Substitutions in a minibinder against a rice U-box domain

The surface this binder covers is formed by a helix and its neighboring loops on the U-box domain of U-box domain-containing protein 4 from Oryza sativa subsp. japonica. The binder is a helical miniprotein of 74 residues.

Target sequence: SVPKEFSCPISLDLMRDPVVASTGQTYDRPSIIQWIEEGHSTCPNSGQTLADHRLVPNRALRSLISQWCGVYGLQ

Starting binder: SRARRASKKMVTAVENVIASGGPGILVLEMHIKKVKKLSAKDRRIILKDVKKARRKYAGSGFDDVFDMAEKALQ

Predicted structure:
């Protein structure tokens, strides 16, 4: 199944648009946006305070997930 | 299936609370809200899997976390 490193800590699904939050933790963009919109100010997995709402694309992880999907996407 | 995927996510959400503590509770609560919208048949399938996972942690002090999930599925 999906490697843990490719799963969003919020949705627990494969990340489609991995982004890095201010704490350095990576989430799927729609999941972390919804998390913030619901009023949570902390990282889901660490409890660390989000210093701001900036989200930076994790291009390396996106590439790895795409590569993984290409190899195993025959399912 | 939908029920099997939801079971895996629910068990994973509970186990994440066990491993990481309080921060994971909010994620668990989000998944609890999702399962409450499922049919009684699907909730019973998920409940069976949650109870199976609970036996793995018997006596370990995490009954409250499993109680949250099971209550939502009943």

Every structure and every change in binding here is computed, not measured.

On the binder's first helix, K9 and T12 rest against target L12, and K9 forms a salt bridge with target D13. On its second helix, P23 meets target S46 and G47, while L26, V27 and M30 together cover target I10 and W35. Binder H31 hydrogen-bonds to the backbone of target I10 and lies against target S11 and L12. Residues not marked as the target's are the binder's, and each step is compared with its parent, the best design so far.

True or false: G24A, Y57H and M68E make this a weaker binder. False; predicted binding barely shifts, and the parent stays. A24 gains a backbone hydrogen bond with target P44, which the glycine only grazes, to no evident benefit. Positions 57 and 68 make no lasting contact.

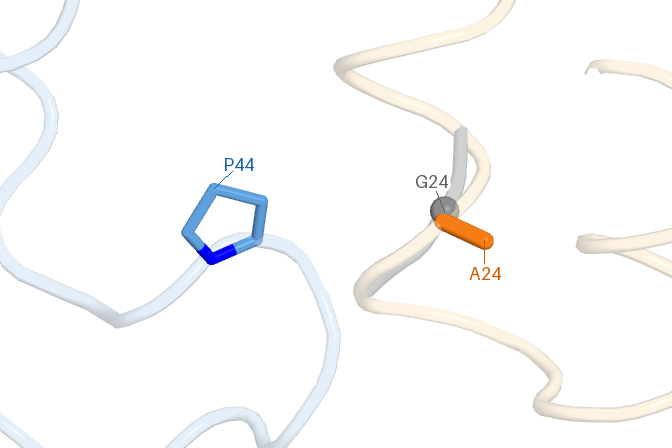
G24A beside target P44, with the old side chain in gray, the new in orange and target residues in blue. The close-ups each come from a single predicted structure, whose polar contacts are dashed; the discussion ignores those that don't recur across predictions.

Do V27Y and H31W weaken the binder? Yes, it is predicted to be weaker. The parent's V27 sits against target I10 and W35, and H31 bonds to the target backbone. With larger rings at both positions the binder cannot be placed reliably, perhaps for lack of room.

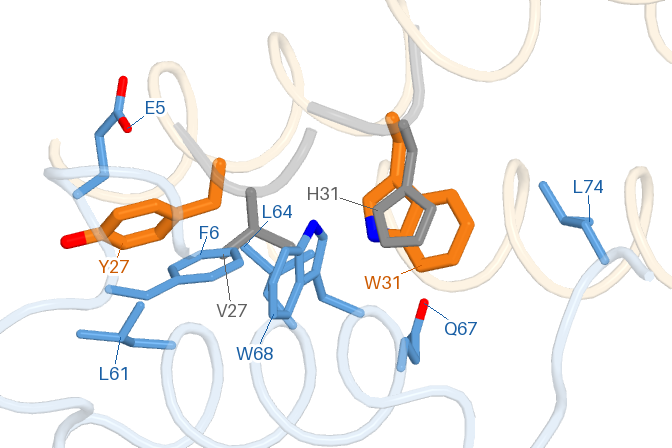
V27Y and H31W, with the old binder overlaid on the new pose, near target F6, L64 and W68.

Would you judge the binder better or worse with T12W, P23L and L26F? Worse, by prediction. Residues that touch target L12, S46, G47 and W35 all grow, and the pose becomes uncertain. Crowding is plausible, but no single substitution can be blamed.

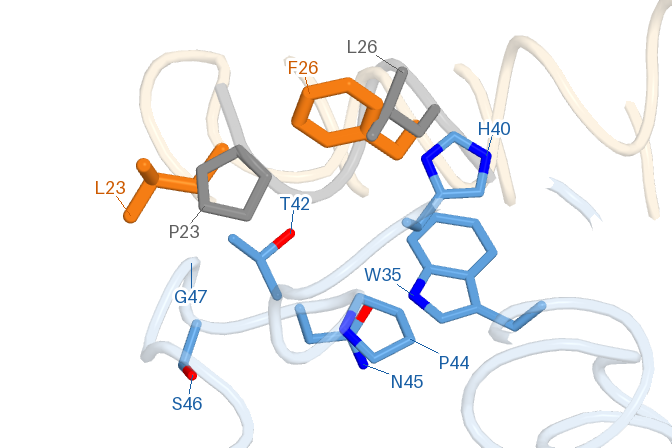
P23L and L26F near target W35, H40 and P44 to G47.

True or false: S20L with H31D weakens binding. True, modelled binding is weaker, with no dependable pose. S20 only brushes target N45, so the likelier cause is trading the H31 ring for a carboxylate, which cannot donate a hydrogen bond and is costly to bury.

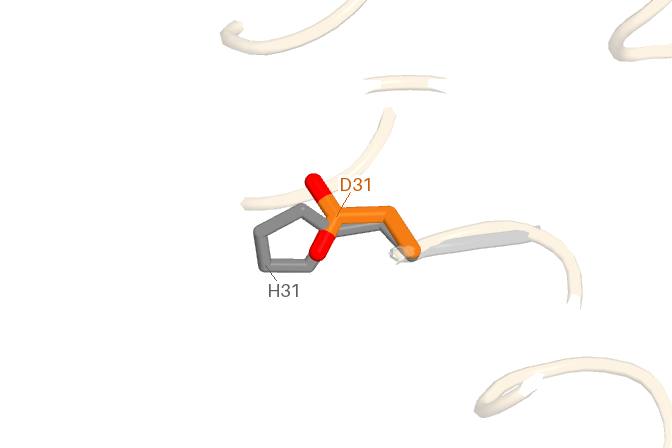
H31D, with the old binder overlaid on the new pose and no target residue near enough to draw.

Do P23L and L26Y make a weaker binder? Yes, slightly weaker in the prediction. The parent's proline lies on target S46 and G47, and its leucine on target W35. The new pose is too uncertain to show what replaces those contacts.

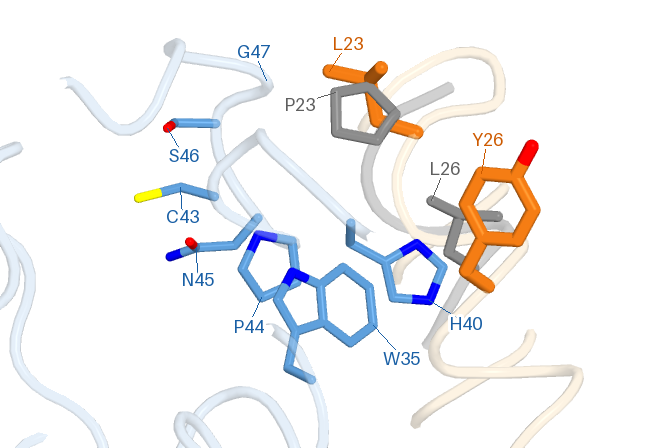
P23L and L26Y near target W35, H40 and C43 to G47.

Could you assess whether L26D with M30W gives a better or a worse binder? A better one, as computed, and it becomes the parent. Where M30 touches only target I10, W30 spreads across target I10, S11, Q34 and W35. D26 stays against target W35, as the leucine does, while P23 loses target G47. The broad indole probably supplies the gain by covering more surface, though the substitutions are not tested apart.

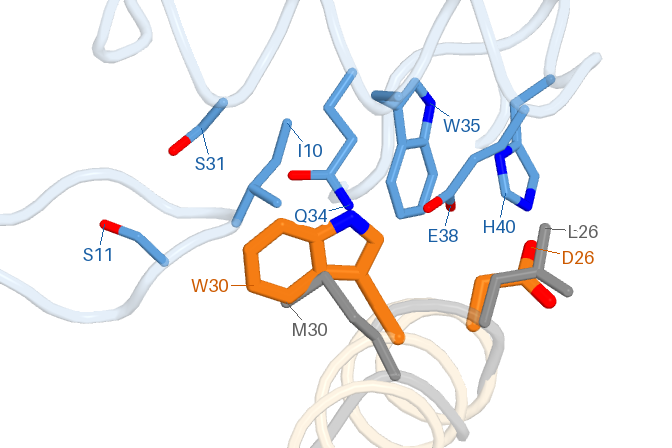
M30W and L26D among target I10, S11, Q34, W35 and H40.

True or false: K9R and H31I weaken this parent. True, predicted binding is far weaker, and the pose is unsettled. Arginine keeps the charge that K9 offers target D13, but an isoleucine side chain cannot hydrogen-bond to target I10, so suspicion falls more on H31I.

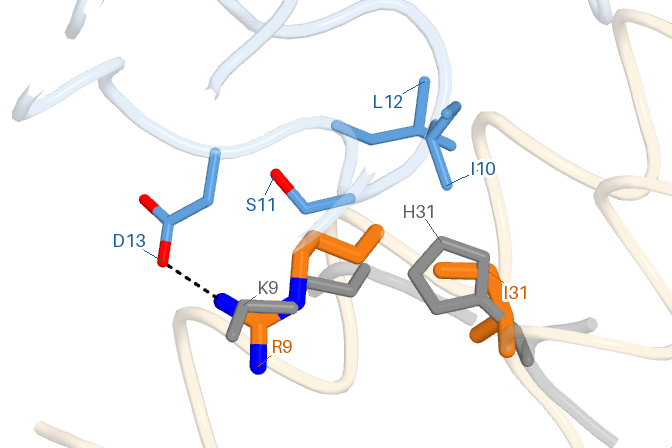
K9R and H31I beside target I10, S11, L12 and D13.

Do T12I, P23R and G24L weaken binding? No, it is predicted to be about the same, and the parent stays. I12 takes over the threonine's contact with target L12. Where proline and glycine scarcely engage, R23 bonds to the backbone of target N45 and touches target S46, and L24 leans on target N45. Added contacts need not add up to a gain.

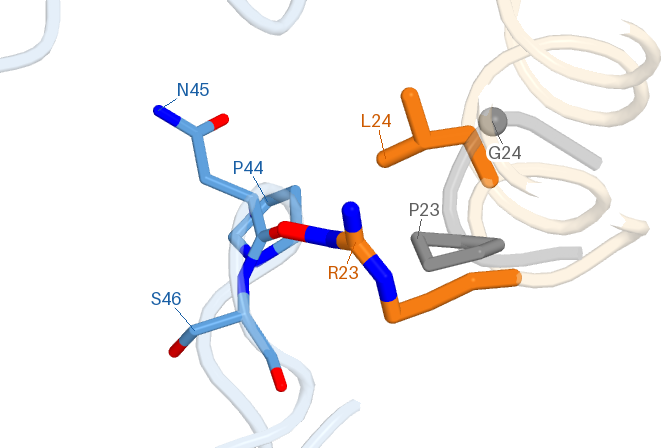
P23R and G24L beside target P44, N45 and S46.

Better or worse: what do you expect of P23R with G24E? Better, the model predicts, and both are carried forward. R23 again bonds to the backbone of target N45, and E24 lies against that residue. Glutamate may suit this polar loop better than leucine does, although the previous step also includes T12I, which clouds the comparison.

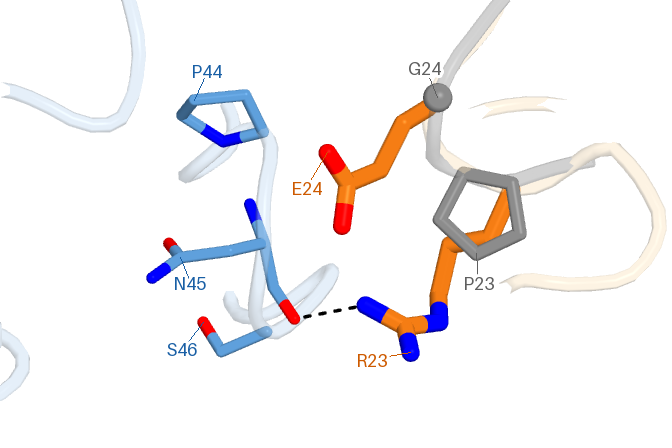
P23R and G24E beside target P44, N45 and S46.

True or false: V27F and H31Y make a weaker binder. True, far weaker by prediction, with no trustworthy placement. The parent's compact V27 nestles among target I10, W35 and P44, and H31 fits against target S11 and L12. As with V27Y and H31W, larger aromatics seem not to fit at one or both sites.

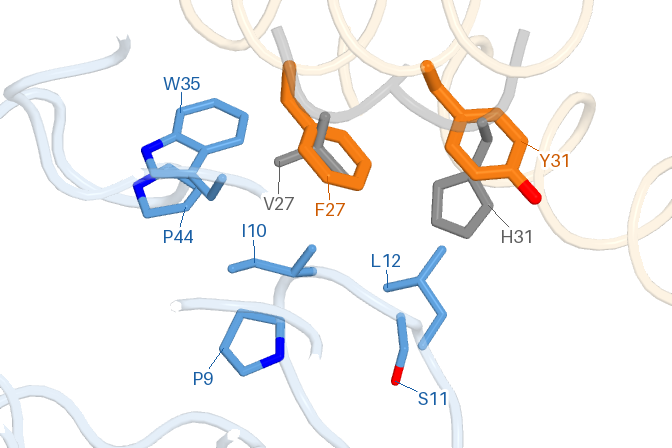
V27F and H31Y near target I10, S11, L12, W35 and P44.

Do R5E and K33N weaken the binder? Yes, computed binding falls. R5 has no lasting contact, K33 only skims target E38, and neither replacement engages. R23 gains a bond to the backbone of target S46, while K9 loses its packing against target D13. Removing positive charge near the target's acidic residues may be the cost.

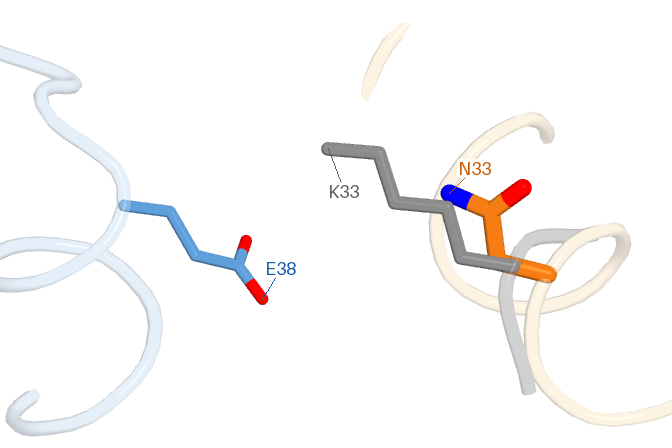
K33N beside target E38.

Would you call the binder better or worse with T12M and W30N? Far worse, in the model, and its pose is in doubt. Small, polar asparagine probably cannot replace the indole across target I10 and W35, though changing T12 beside target L12 may contribute.

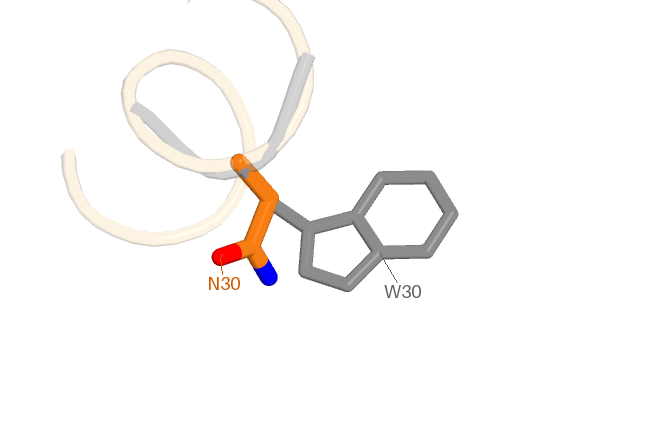
W30N, with the old binder overlaid on the new pose and no target residue within drawing range.

True or false: reverting with R23P and W30M weakens binding. True, it is predicted to be far weaker. Proline touches target P44 but gives up the hydrogen bond to target N45, and methionine keeps only target I10 from the tryptophan's patch. V27 also loses target P44, and a new hydrogen bond from D26 to target H40 evidently does not compensate.

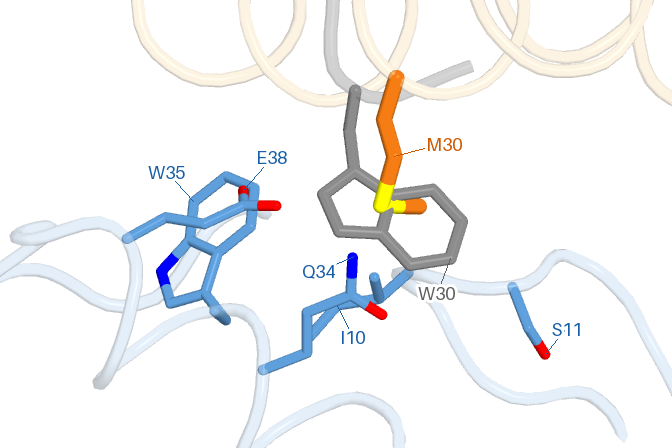
W30M among target I10, S11, Q34, W35 and E38.

Do K8R, Y57H and M68E make a weaker binder? No, a slightly stronger one by prediction, and it becomes the parent. None of these positions holds a contact with the target before or after, so the contacts do not explain the small gain.

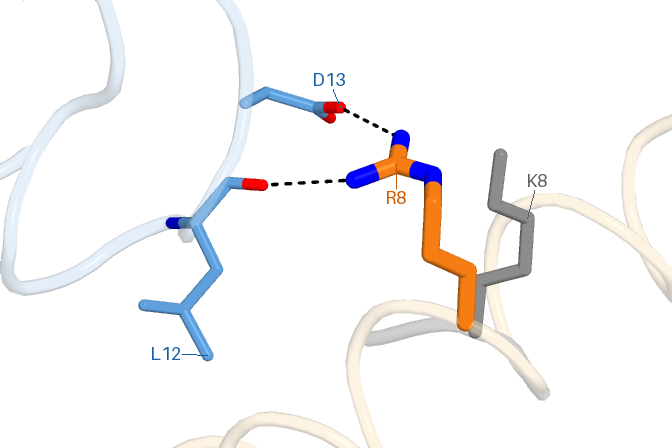
K8R near target L12 and D13.

Could you assess whether K9V, A13Y and E24Y help or hurt? They hurt predicted binding greatly, leaving no reliable pose. Valine cannot keep the K9 salt bridge to target D13, and the tyrosines add bulk where A13 grazes target L12 and E24 meets target N45. Any of these may matter.

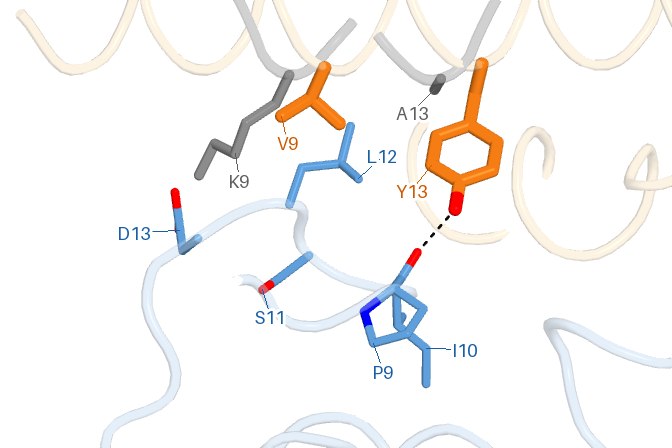
K9V and A13Y beside target P9 to D13.

True or false: A13F, E24H and H31Q weaken the binder. True, modelled binding is far weaker. Yet F13 reaches target I10 and L12, H24 bonds to the backbone of target N45, and Q31 keeps the bond to target I10. What disappears includes the packing of H31 against target S11 and L12, V27 against target I10, and W30 against target S11. Close fit here may count for more than the hydrogen bond alone.

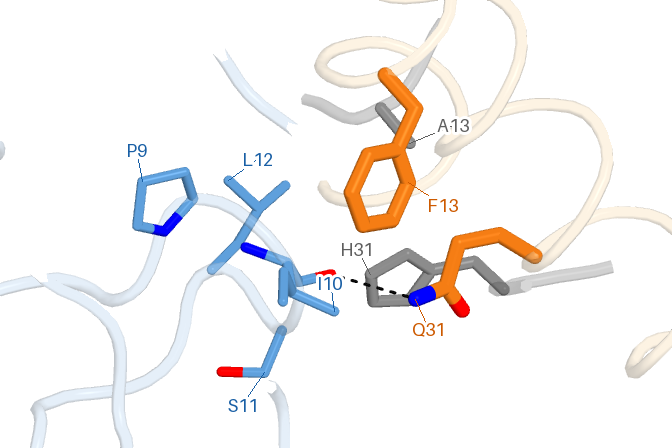
H31Q and A13F beside target P9, I10, S11 and L12.

Do R8A, R23A and E24A weaken binding? Yes, it is expected to be weaker. A24 still touches target N45 and position 8 remains out of contact, but A23 loses the arginine's bond to the backbone of target N45, which seems the likeliest cause.

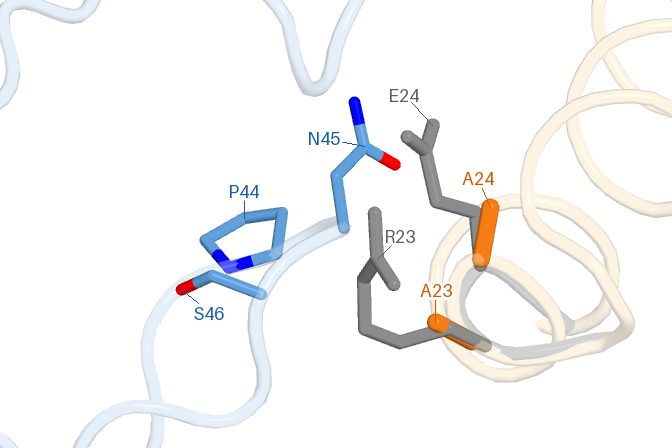
R23A and E24A beside target P44, N45 and S46.

Is the binder better or worse with R8L, E24N and W30F? Far worse, as computed. F30 keeps target I10, Q34 and W35 but misses target S11, N24 only grazes target P44 and N45, and K9 loses target L12. New polar links from K33 to target E38 and from K34 to target Q34 do not rescue it. The smaller ring, the looser loop contact or the lost charges may be responsible.

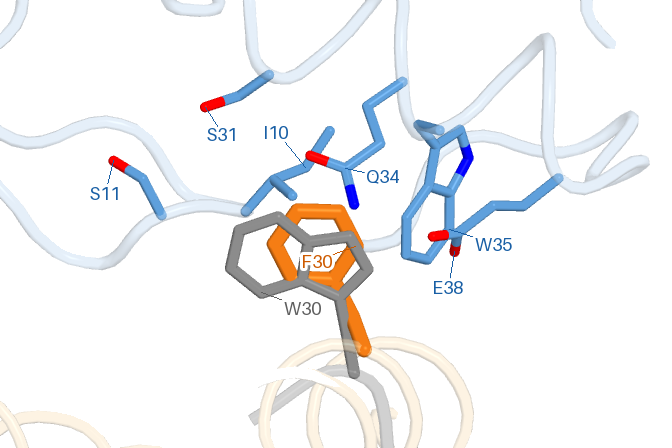
W30F among target I10, S11, Q34, W35 and E38.

True or false: R23Q, W30T and H31I make a weaker binder. True, far weaker in the prediction, with no convincing pose. The arginine that bonds to target N45 goes, along with both rings around target I10, probably leaving too little to seat the helix.

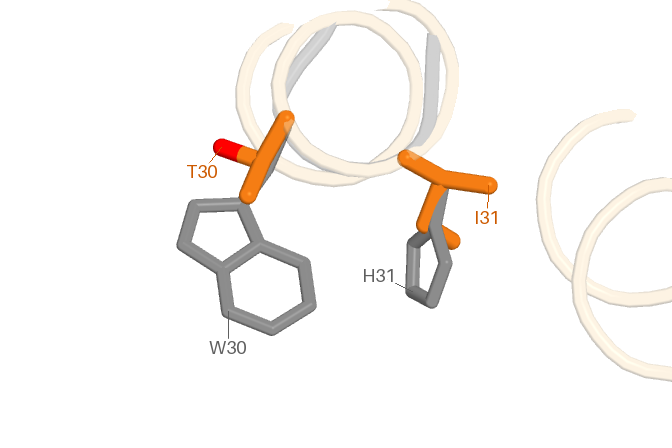
W30T and H31I, with the old binder overlaid on the new pose and no target residue close enough to show.

The best design overall carries K8R, P23R, G24E, L26D, M30W, Y57H and M68E. It is predicted to bind far better than the starting design, with moderate confidence in its modelled interface.

Final binder: SRARRASRKMVTAVENVIASGGREIDVLEWHIKKVKKLSAKDRRIILKDVKKARRKHAGSGFDDVFDEAEKALQ

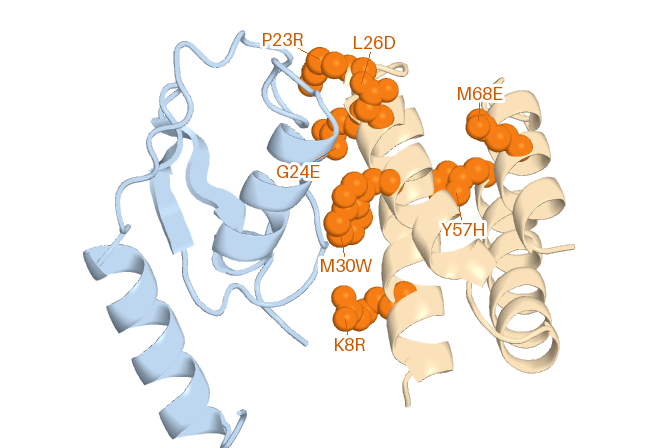
The whole final complex, with the target in pale blue, the binder in pale orange and side chains that differ from the start as orange spheres.

What, then, does this target want? The predictions favor a second helix that presents a compact valine at 27 to target I10, W35 and P44, a broad tryptophan at 30 across target I10, S11, Q34 and W35, and a histidine at 31 that both bonds to and packs against the target loop from I10 to L12. Around this core they favor arginine at 23 with glutamate at 24 for target N45, and accept aspartate at 26 beside target W35 and H40. The first helix supports these with a positive K9 at target D13 and a modest-sized side chain at 12 against target L12.

Because the substitutions come in groups, each preference is an inference. Still, the predictions disfavor every design that replaces H31, shrinks W30 or puts an aromatic at 27. They also argue against removing positive charge near the target's acidic residues, and against gaining contacts at the edge while losing packing at the center.